# Minibinder substitutions against a stress-response A/B barrel protein

The starting design is a 69-residue minibinder with three helices, set against a largely helical patch of its target, a stress-response A/B barrel domain-containing protein from Pleosporales. All structures and outcomes here are model predictions, and none has been checked by experiment.

Target sequence: MPVFQVAFFKFKADADPAIIQEWLDISKTMPDKVPCVRSLKAGRPLGAYEHMAKGWDLAACVELDSAESATEFHEHPEHIRPRELCQQVCETQQTVSIVFETP

Starting binder sequence: MDKELFKKLKENMKERKKIMDLIAEGKEAPNNPEYRKLFKESYALRKELGIPPFTPDEAQKVYDEILSQ

The two are predicted to dock like this:
């Protein structure tokens, strides 16, 4: 049964756009590097829908093999660099996420 | 806390950390089968011990604390 993790991020006011881009670029490589990650998509709110984003700057959606795969992904050594970049550009205490199954 | 299960978890985490370091250094493949086996064993041990998953920000701190005991 596949599992999804959806997360919303807020950028720091002084976040470096080059580091944000590096974070997004390396995050896209996770399906190739971490066996339990089926796909990872992330993006900024589309302009027509910014009013619905309620101040969130980025959304990510990760498709995983199973419930335990979220933990495997978060603890995987390949996740260290994305986490470090995220910590540099995001208000990480404000990050929200939901890990859920779909029938 | 079951002391025998906790000791097994610590030993597992020490072994897993050796491979984690090699993967992070590029000296071992990210899909190393021994790493994945050790992860699955640690996950089962943590579930039996009642240790919930940590957020990505919390995980390294708690992992280091467990290894320091």
């Amino acid at each position: 049964m596949p599992v999804f993790q959806v997360a919303f991020f807020k950028f720091k006011a002084d976040a470096d756009p080059a580091i944000i881009q590096e974070w997004l670029d390396i995050s896209k490589t996770m399906p190739d590097k971490v066996p339990c990650v089926r796909s990872l998509k992330a993006g900024r709110p589309l302009g027509a829908y910014e009013h619905m984003a309620k101040g969130w700057d980025l959304a990510a959606c990760v498709e995983l093999d199973s419930a335990e795969s979220a933990t495997e992904f978060h603890e995987h050594p390949e996740h260290i660099r994305p986490r470090e970049l995220c910590q540099q550009v995001c208000e990480t205490q404000q990050t929200v996420s939901i890990v859920f199954e779909t029938p | 806390m079951d002391k025998e299960l906790f000791k097994k978890l610590k030993e597992n985490m020490k072994e897993r950390k050796k491979i984690m370091d090699l993967i992070a250094e590029g000296k071992e493949a990210p899909n190393n089968p021994e790493y994945r086996k050790l992860f699955k064993e640690s996950y089962a041990l943590r579930k039996e011990l009642g240790i919930p998953p940590f957020t990505p920000d919390e995980a390294q701190k708690v992992y280091d604390e467990i290894l320091s005991q």

In the binder's first helix, Arg16 forms a salt bridge with target Glu75, while Met20 and Ile23 rest against target Pro77. Pro30, in the following loop, meets target His76 and Glu78. The second helix presents Tyr35, Arg36, Phe39, Tyr43 and Arg46, mainly to the acidic target stretch from Glu68 to Pro77. In the third helix, Pro56 lies against target His74 and His79, and Asp57 hydrogen-bonds to target Gln87 and Thr92.

Each candidate is made from the running best and compared with it. Substitutions are always in the binder.

## 1. F39N+Y43N

Two aromatic residues of the second helix become asparagine. Phe39 lies against target Thr71 and Glu72, and Tyr43 against target Glu68 and Thr71. Predicted binding is reduced, and the complex cannot be modelled reliably. Small amides probably cover this helix less well than rings do, though the two effects are not separated here.

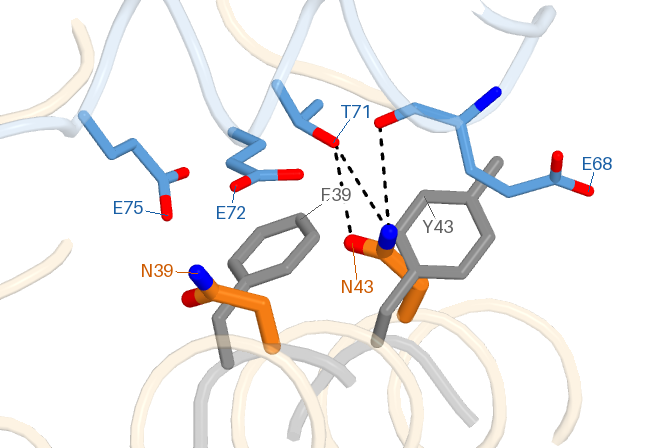
F39N+Y43N near target Glu68, Thr71, Glu72 and Glu75, with old side chains in gray, new ones in orange and target residues in blue. These views use one predicted model apiece and draw its polar contacts as dashes; the description keeps to bonds found in a majority of the models.

## 2. F39Y+R46E

Phe39, on target Thr71 and Glu72, gains a hydroxyl, and Arg46, paired with target Glu75, has its charge reversed. Predicted binding is sharply reduced, with no dependable placement of the binder. A glutamate facing Glu75 could turn attraction into repulsion, but the tyrosine may also contribute.

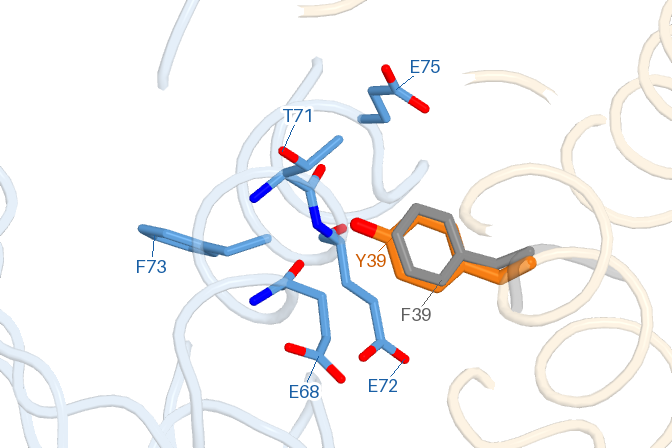
F39Y, laid onto the earlier design's pose, near target Glu68, Thr71, Glu72, Phe73 and Glu75.

## 3. F39D

Aspartate alone replaces the Phe39 ring that covers target Thr71 and Glu72. The result is reduced predicted binding and an uncertain binding geometry. The substitution removes nonpolar surface and puts a negative charge among target glutamates, both plausible costs.

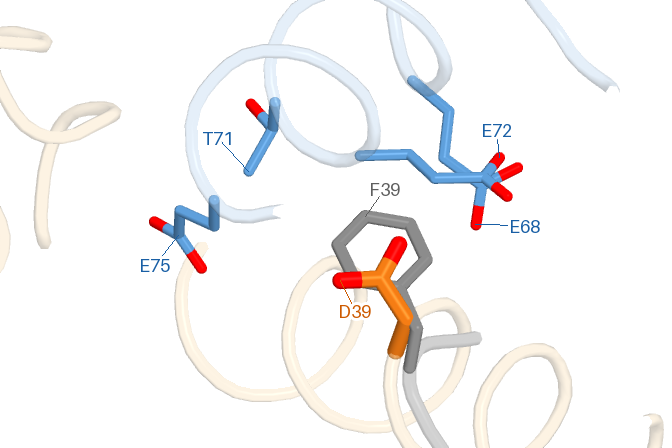
F39D beside target Glu68, Thr71, Glu72 and Glu75.

## 4. F39Y

This candidate only adds a hydroxyl to Phe39, the binder's contact with target Thr71 and Glu72. Predicted binding is reduced, and the binder's position is unresolved. Keeping a ring is apparently not enough, perhaps because the site suits a wholly nonpolar side chain. The larger loss in candidate 2 suggests that R46E carries a cost of its own.

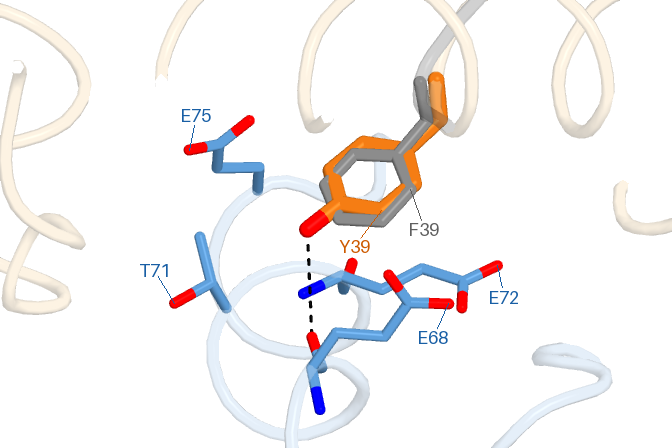
F39Y beside target Glu68, Thr71, Glu72 and Glu75.

## 5. P30L+Y43L

Leucine replaces both Pro30, which touches target Glu78 and makes a backbone hydrogen bond to target His76, and Tyr43, which lies on target Glu68 and Thr71. Predicted binding is greatly reduced, and no trustworthy complex emerges. Proline may hold the loop in shape for its hydrogen bond, and leucine offers less flat surface than tyrosine. Either could be responsible.

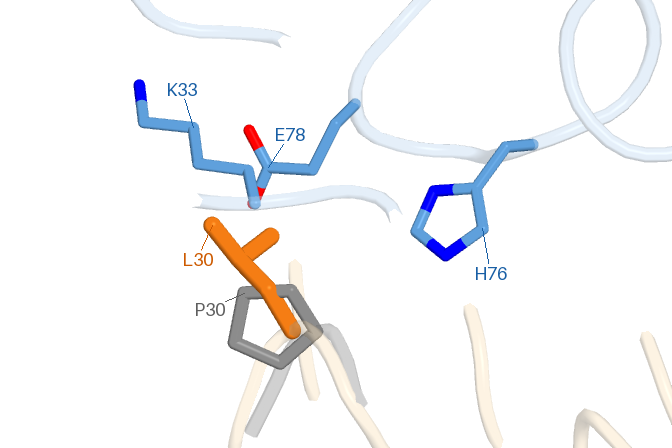
P30L, laid onto the earlier design's pose, near target Lys33, His76 and Glu78.

## 6. I23V+N31R

Ile23, against target Pro77, is shortened to valine. Loop residue Asn31, which grazes target Lys33 and Pro35, becomes arginine. The pair leaves predicted binding much reduced and the pose in doubt. Valine may fall short of Pro77, or arginine may be repelled by Lys33.

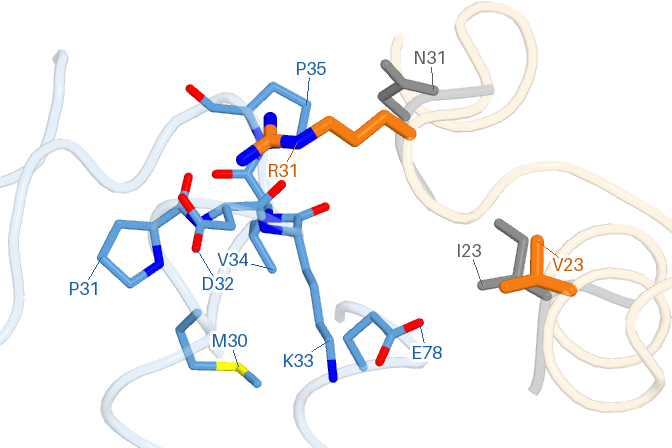
I23V+N31R, laid onto the earlier design's pose, near target Met30 through Pro35 and Glu78.

## 7. Y35D+R46L

In the second helix, aspartate replaces Tyr35, which rests on target His76 and Pro77, and leucine replaces Arg46, a salt-bridge partner of target Glu75. Predicted binding is greatly improved, and this candidate becomes the running best, carrying both substitutions forward.

Asp35 only brushes His76, and Leu46 has no lasting contact with the target. Binder Phe39, however, now also reaches target Glu68 and Glu75, and binder Ala59 meets Glu75, while Asp57 loses its hydrogen bond to target Thr92. Removing a bulky side chain may let the binder settle differently, though this pair alone cannot show which substitution matters.

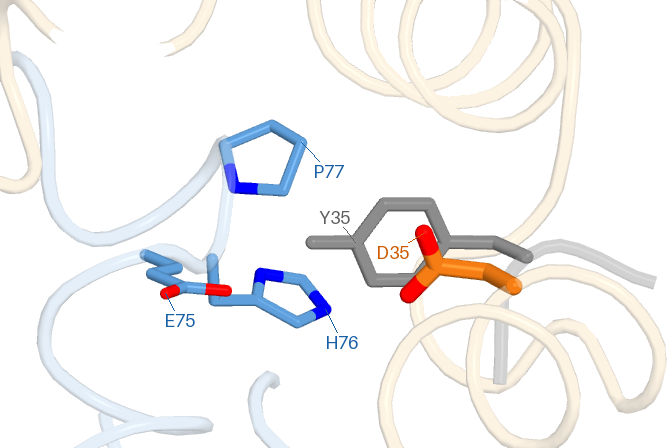
Y35D beside target Glu75, His76 and Pro77.

## 8. D35Y+Q60D

Asp35, in light contact with target His76, returns to tyrosine. Gln60, which hydrogen-bonds from the third helix to target Gln87, becomes aspartate. Predicted binding is strongly reduced.

Tyr35 regains His76 and Pro77, while Asp60 finds no stable partner. Binder Tyr63 picks up target Glu75, and the Pro56 backbone bonds to target Arg83. Binder Phe39 and Ala59 lose Glu75, however, and Tyr43 loses target Thr71. The interface seems to shift at the expense of its close packing.

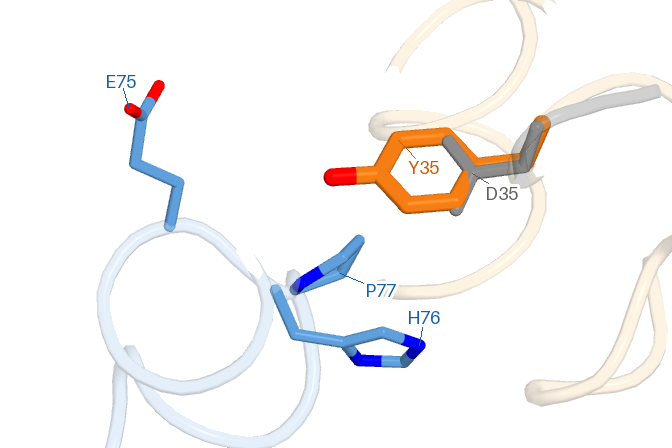
D35Y beside target Glu75, His76 and Pro77.

## 9. Q60D

Here aspartate replaces Gln60, the hydrogen-bond partner of target Gln87, with nothing else altered. Predicted binding is reduced. Asp60 lies against target Arg83 and forms a salt bridge with it, but binder Phe39 loses target Glu75. The new ion pair apparently does not repay the lost contacts and the cost of drawing a charge out of water.

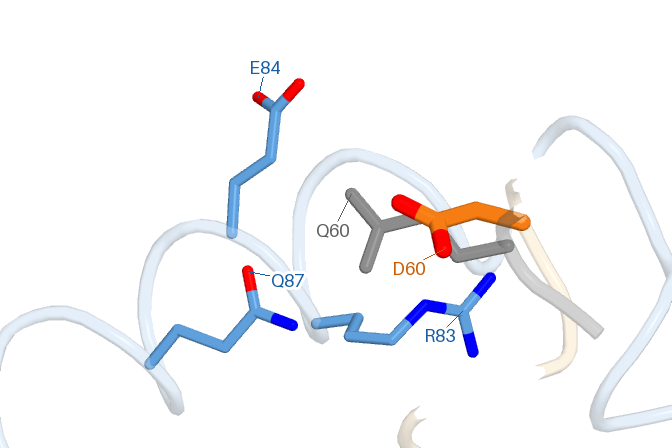
Q60D beside target Arg83, Glu84 and Gln87.

## 10. D35Y

Tyrosine alone replaces Asp35, which just reaches target His76. Predicted binding is greatly reduced, and the model no longer settles on a pose. This candidate is the starting design with only R46L, so the gain in candidate 7 depends on Y35D. The ring may obstruct a better fit, or aspartate's charge may help near His76.

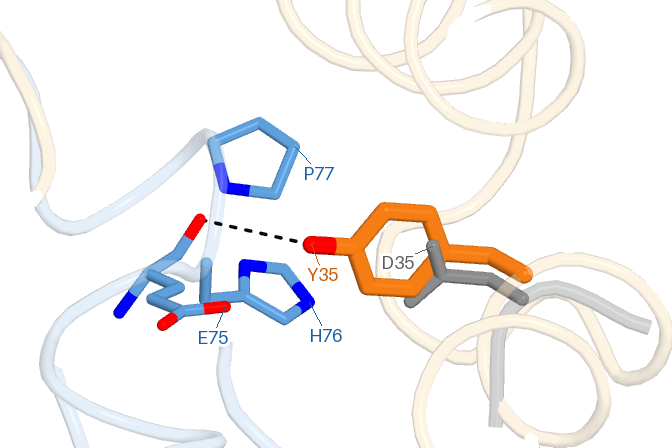
D35Y with target Glu75, His76 and Pro77.

## 11. F54Q

Phe54, in the loop before the third helix, makes only glancing contact with target His74 and Glu75. With glutamine in its place, predicted binding is sharply reduced and the complex is poorly defined. Such light contacts do not explain the loss. The ring may instead support the binder's own loop.

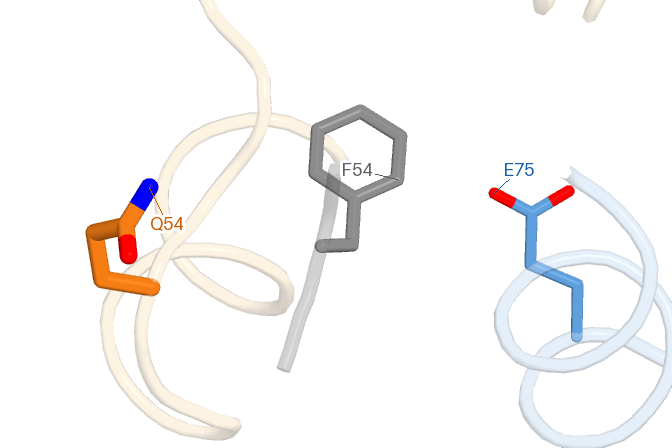
F54Q, laid onto the earlier design's pose, near target Glu75.

## 12. Q60D+E65K

Gln60, bonded to target Gln87, becomes aspartate, and Glu65, a third-helix residue with no regular target contact, becomes lysine. Predicted binding is reduced. As in candidate 9, Asp60 pairs with target Arg83 and binder Phe39 loses target Glu75. Lys65 finds no lasting partner and seems to add little.

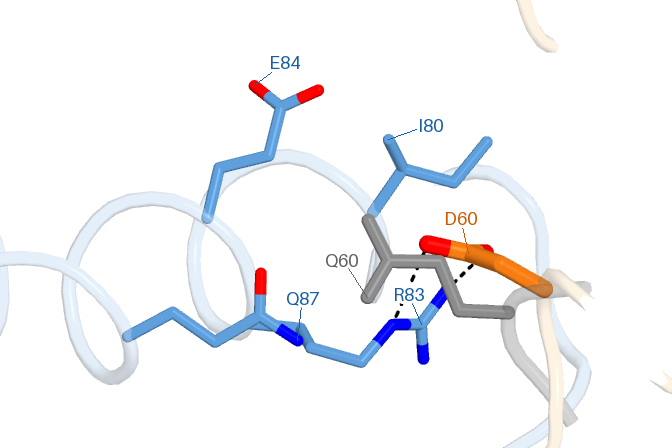
Q60D beside target Ile80, Arg83, Glu84 and Gln87.

## 13. R36W

Tryptophan replaces Arg36, which lies along target Pro35 and forms a salt bridge with target Glu72. A large reduction in predicted binding follows, with no reliable docked structure. The indole could in principle cover a proline, but it is bulky and cannot supply the positive charge that Glu72 probably favors.

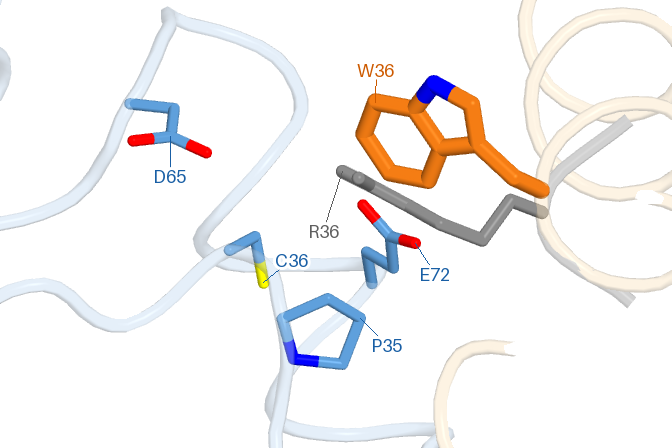
R36W, laid onto the earlier design's pose, near target Pro35, Cys36, Asp65 and Glu72.

## 14. L46R+E65K

Leu46 returns to arginine and Glu65 becomes lysine. Neither old residue touches the target consistently. Predicted binding is essentially unchanged, and the running best is kept.

Arg46 recovers its salt bridge with target Glu75, while Lys65 remains without a partner. Binder Gln60 bonds to the backbone of target His74 and Tyr63 to Glu75, but Phe39 loses Glu75. These changes may offset one another. Leucine at 46 thus appears dispensable, which again points to Y35D as the source of the earlier gain.

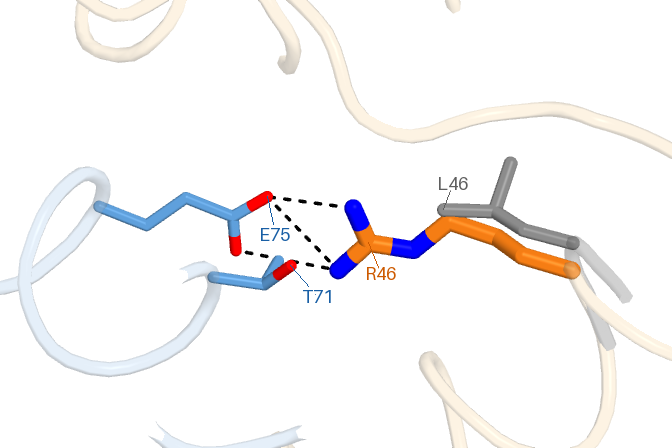
L46R beside target Thr71 and Glu75.

## 15. R36L

Arg36, in contact with target Pro35 and paired with target Glu72, becomes leucine. Predicted binding is much reduced, and the binder cannot be placed with confidence. Since a large and a smaller hydrophobic residue fare alike, the missing charge is a likelier cause than size alone.

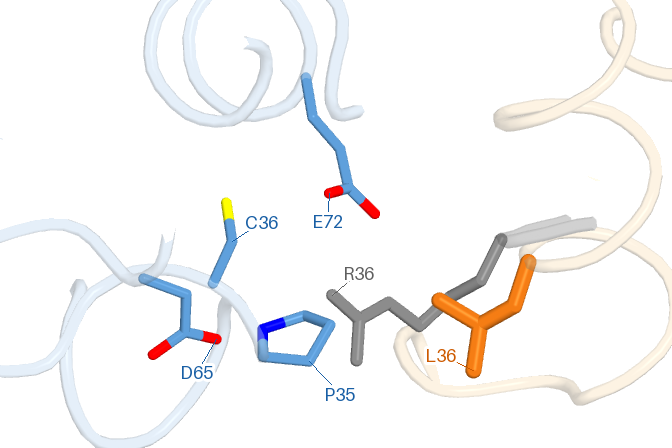
R36L, laid onto the earlier design's pose, near target Pro35, Cys36, Asp65 and Glu72.

## 16. F54K+Q60D

Lysine replaces Phe54, which skims target His74 and Glu75, and aspartate replaces Gln60, which bonds to target Gln87. Predicted binding is strongly reduced and the arrangement is uncertain. The loss exceeds that of Q60D alone, consistent with position 54 needing its nonpolar ring even with a glutamate nearby.

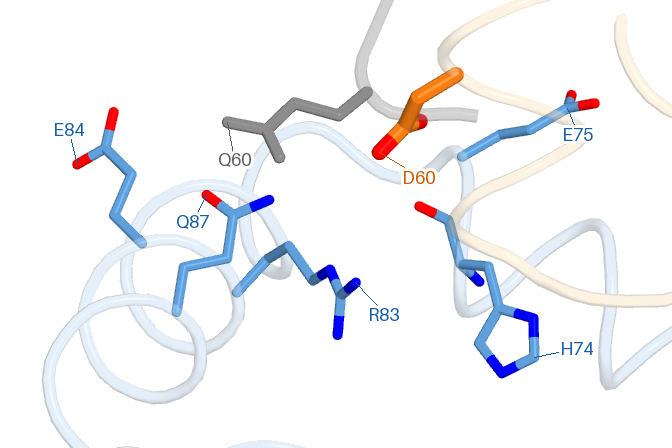
Q60D, laid onto the earlier design's pose, near target His74, Glu75, Arg83, Glu84 and Gln87.

## 17. Q60I

Isoleucine replaces Gln60, the binder's hydrogen-bond partner for target Gln87. Predicted binding is greatly improved, so Q60I joins Y35D+R46L in the running best.

Ile60 nestles against target Ile80 and Arg83. Elsewhere, binder Lys40 gains a salt bridge with target Glu68, and Tyr63 a hydrogen bond to target Glu75. Ile80 and the hydrocarbon stem of Arg83 likely form a nonpolar patch, which would explain why isoleucine does better than glutamine or aspartate.

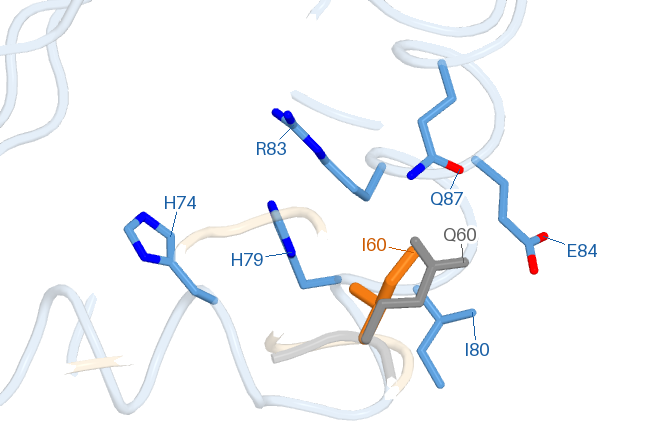
Q60I among target His74, His79, Ile80, Arg83, Glu84 and Gln87.

## 18. D57Q

In the running best, Asp57 forms a salt bridge with target Arg83 and hydrogen-bonds to target Gln87 and Thr92. Changing it to glutamine leaves predicted binding sharply reduced.

Gln57 keeps only faint contact with those residues. Binder Lys40 also loses target Glu68, Ala59 loses target His74, and Ile60 loses target Ile80. The short carboxylate probably anchors the third helix in a way that a longer, neutral amide cannot.

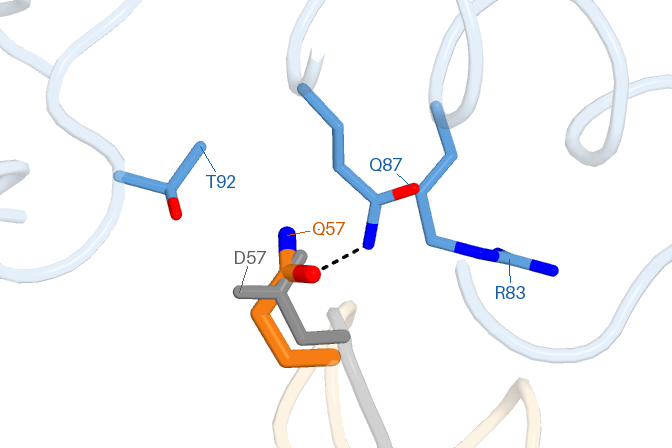
D57Q beside target Arg83, Gln87 and Thr92.

## 19. A59K

Lysine replaces Ala59, which sits in the third helix against target His74 and Glu75. Predicted binding is greatly reduced.

Lys59 touches Glu75 without forming a salt bridge and no longer meets His74. Binder Arg16 gains a hydrogen bond to the Glu75 backbone, and Asn31 bonds to target Lys33 and His76. Meanwhile, binder Pro30 loses its bond to His76, Arg36 leaves target Pro35, and Asp57 loses its salt bridge with target Arg83. The long side chain probably does not fit and displaces the binder.

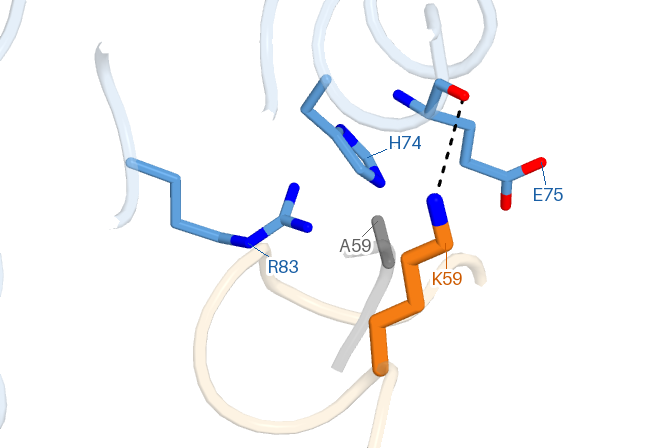
A59K beside target His74, Glu75 and Arg83.

## The final design

The overall best is candidate 17, which carries Y35D+R46L+Q60I. Its predicted binding is greatly improved over the start, and its interface is modelled with confidence.

Final binder sequence: MDKELFKKLKENMKERKKIMDLIAEGKEAPNNPEDRKLFKESYALLKELGIPPFTPDEAIKVYDEILSQ

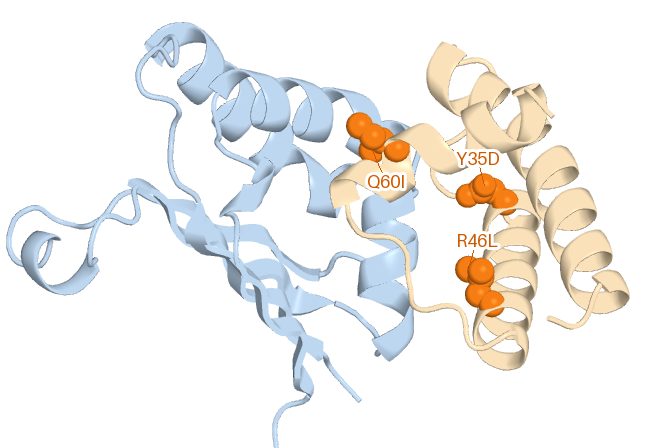
The whole final complex, with the target in pale blue, the binder in pale orange and side chains that differ from the start as orange spheres.

## What the target wants from a binder

Along the target's acidic helix, the predictions favor a nonpolar ring flanked by positive charges. Binder Phe39 covers target Glu68, Thr71, Glu72 and Glu75, with Tyr43 alongside, while binder Arg36, Lys40 and Arg16 pair with Glu72, Glu68 and Glu75, respectively. Aspartate or even tyrosine at 39 is disfavored, as are hydrophobic replacements for Arg36.

On the third helix, they favor aspartate at 57 for target Arg83, Gln87 and Thr92, a small residue at 59 against target His74 and Glu75, and a hydrophobic one at 60 for target Ile80 and Arg83. Glutamine at 57, lysine at 59 and aspartate at 60 are best avoided.

Near target His76, they favor aspartate over tyrosine at binder position 35, despite its lighter contact. Binder Ile23, Pro30, Asn31 and Tyr43 are reasonable to keep, although each is varied only alongside another substitution. Phe54 appears to matter despite its slight reach to the target. Position 46 seems to accept leucine or arginine but probably not glutamate, and position 65 appears permissive. Overall, the predictions favor a close fit across the whole interface over an added salt bridge or ring that disturbs it.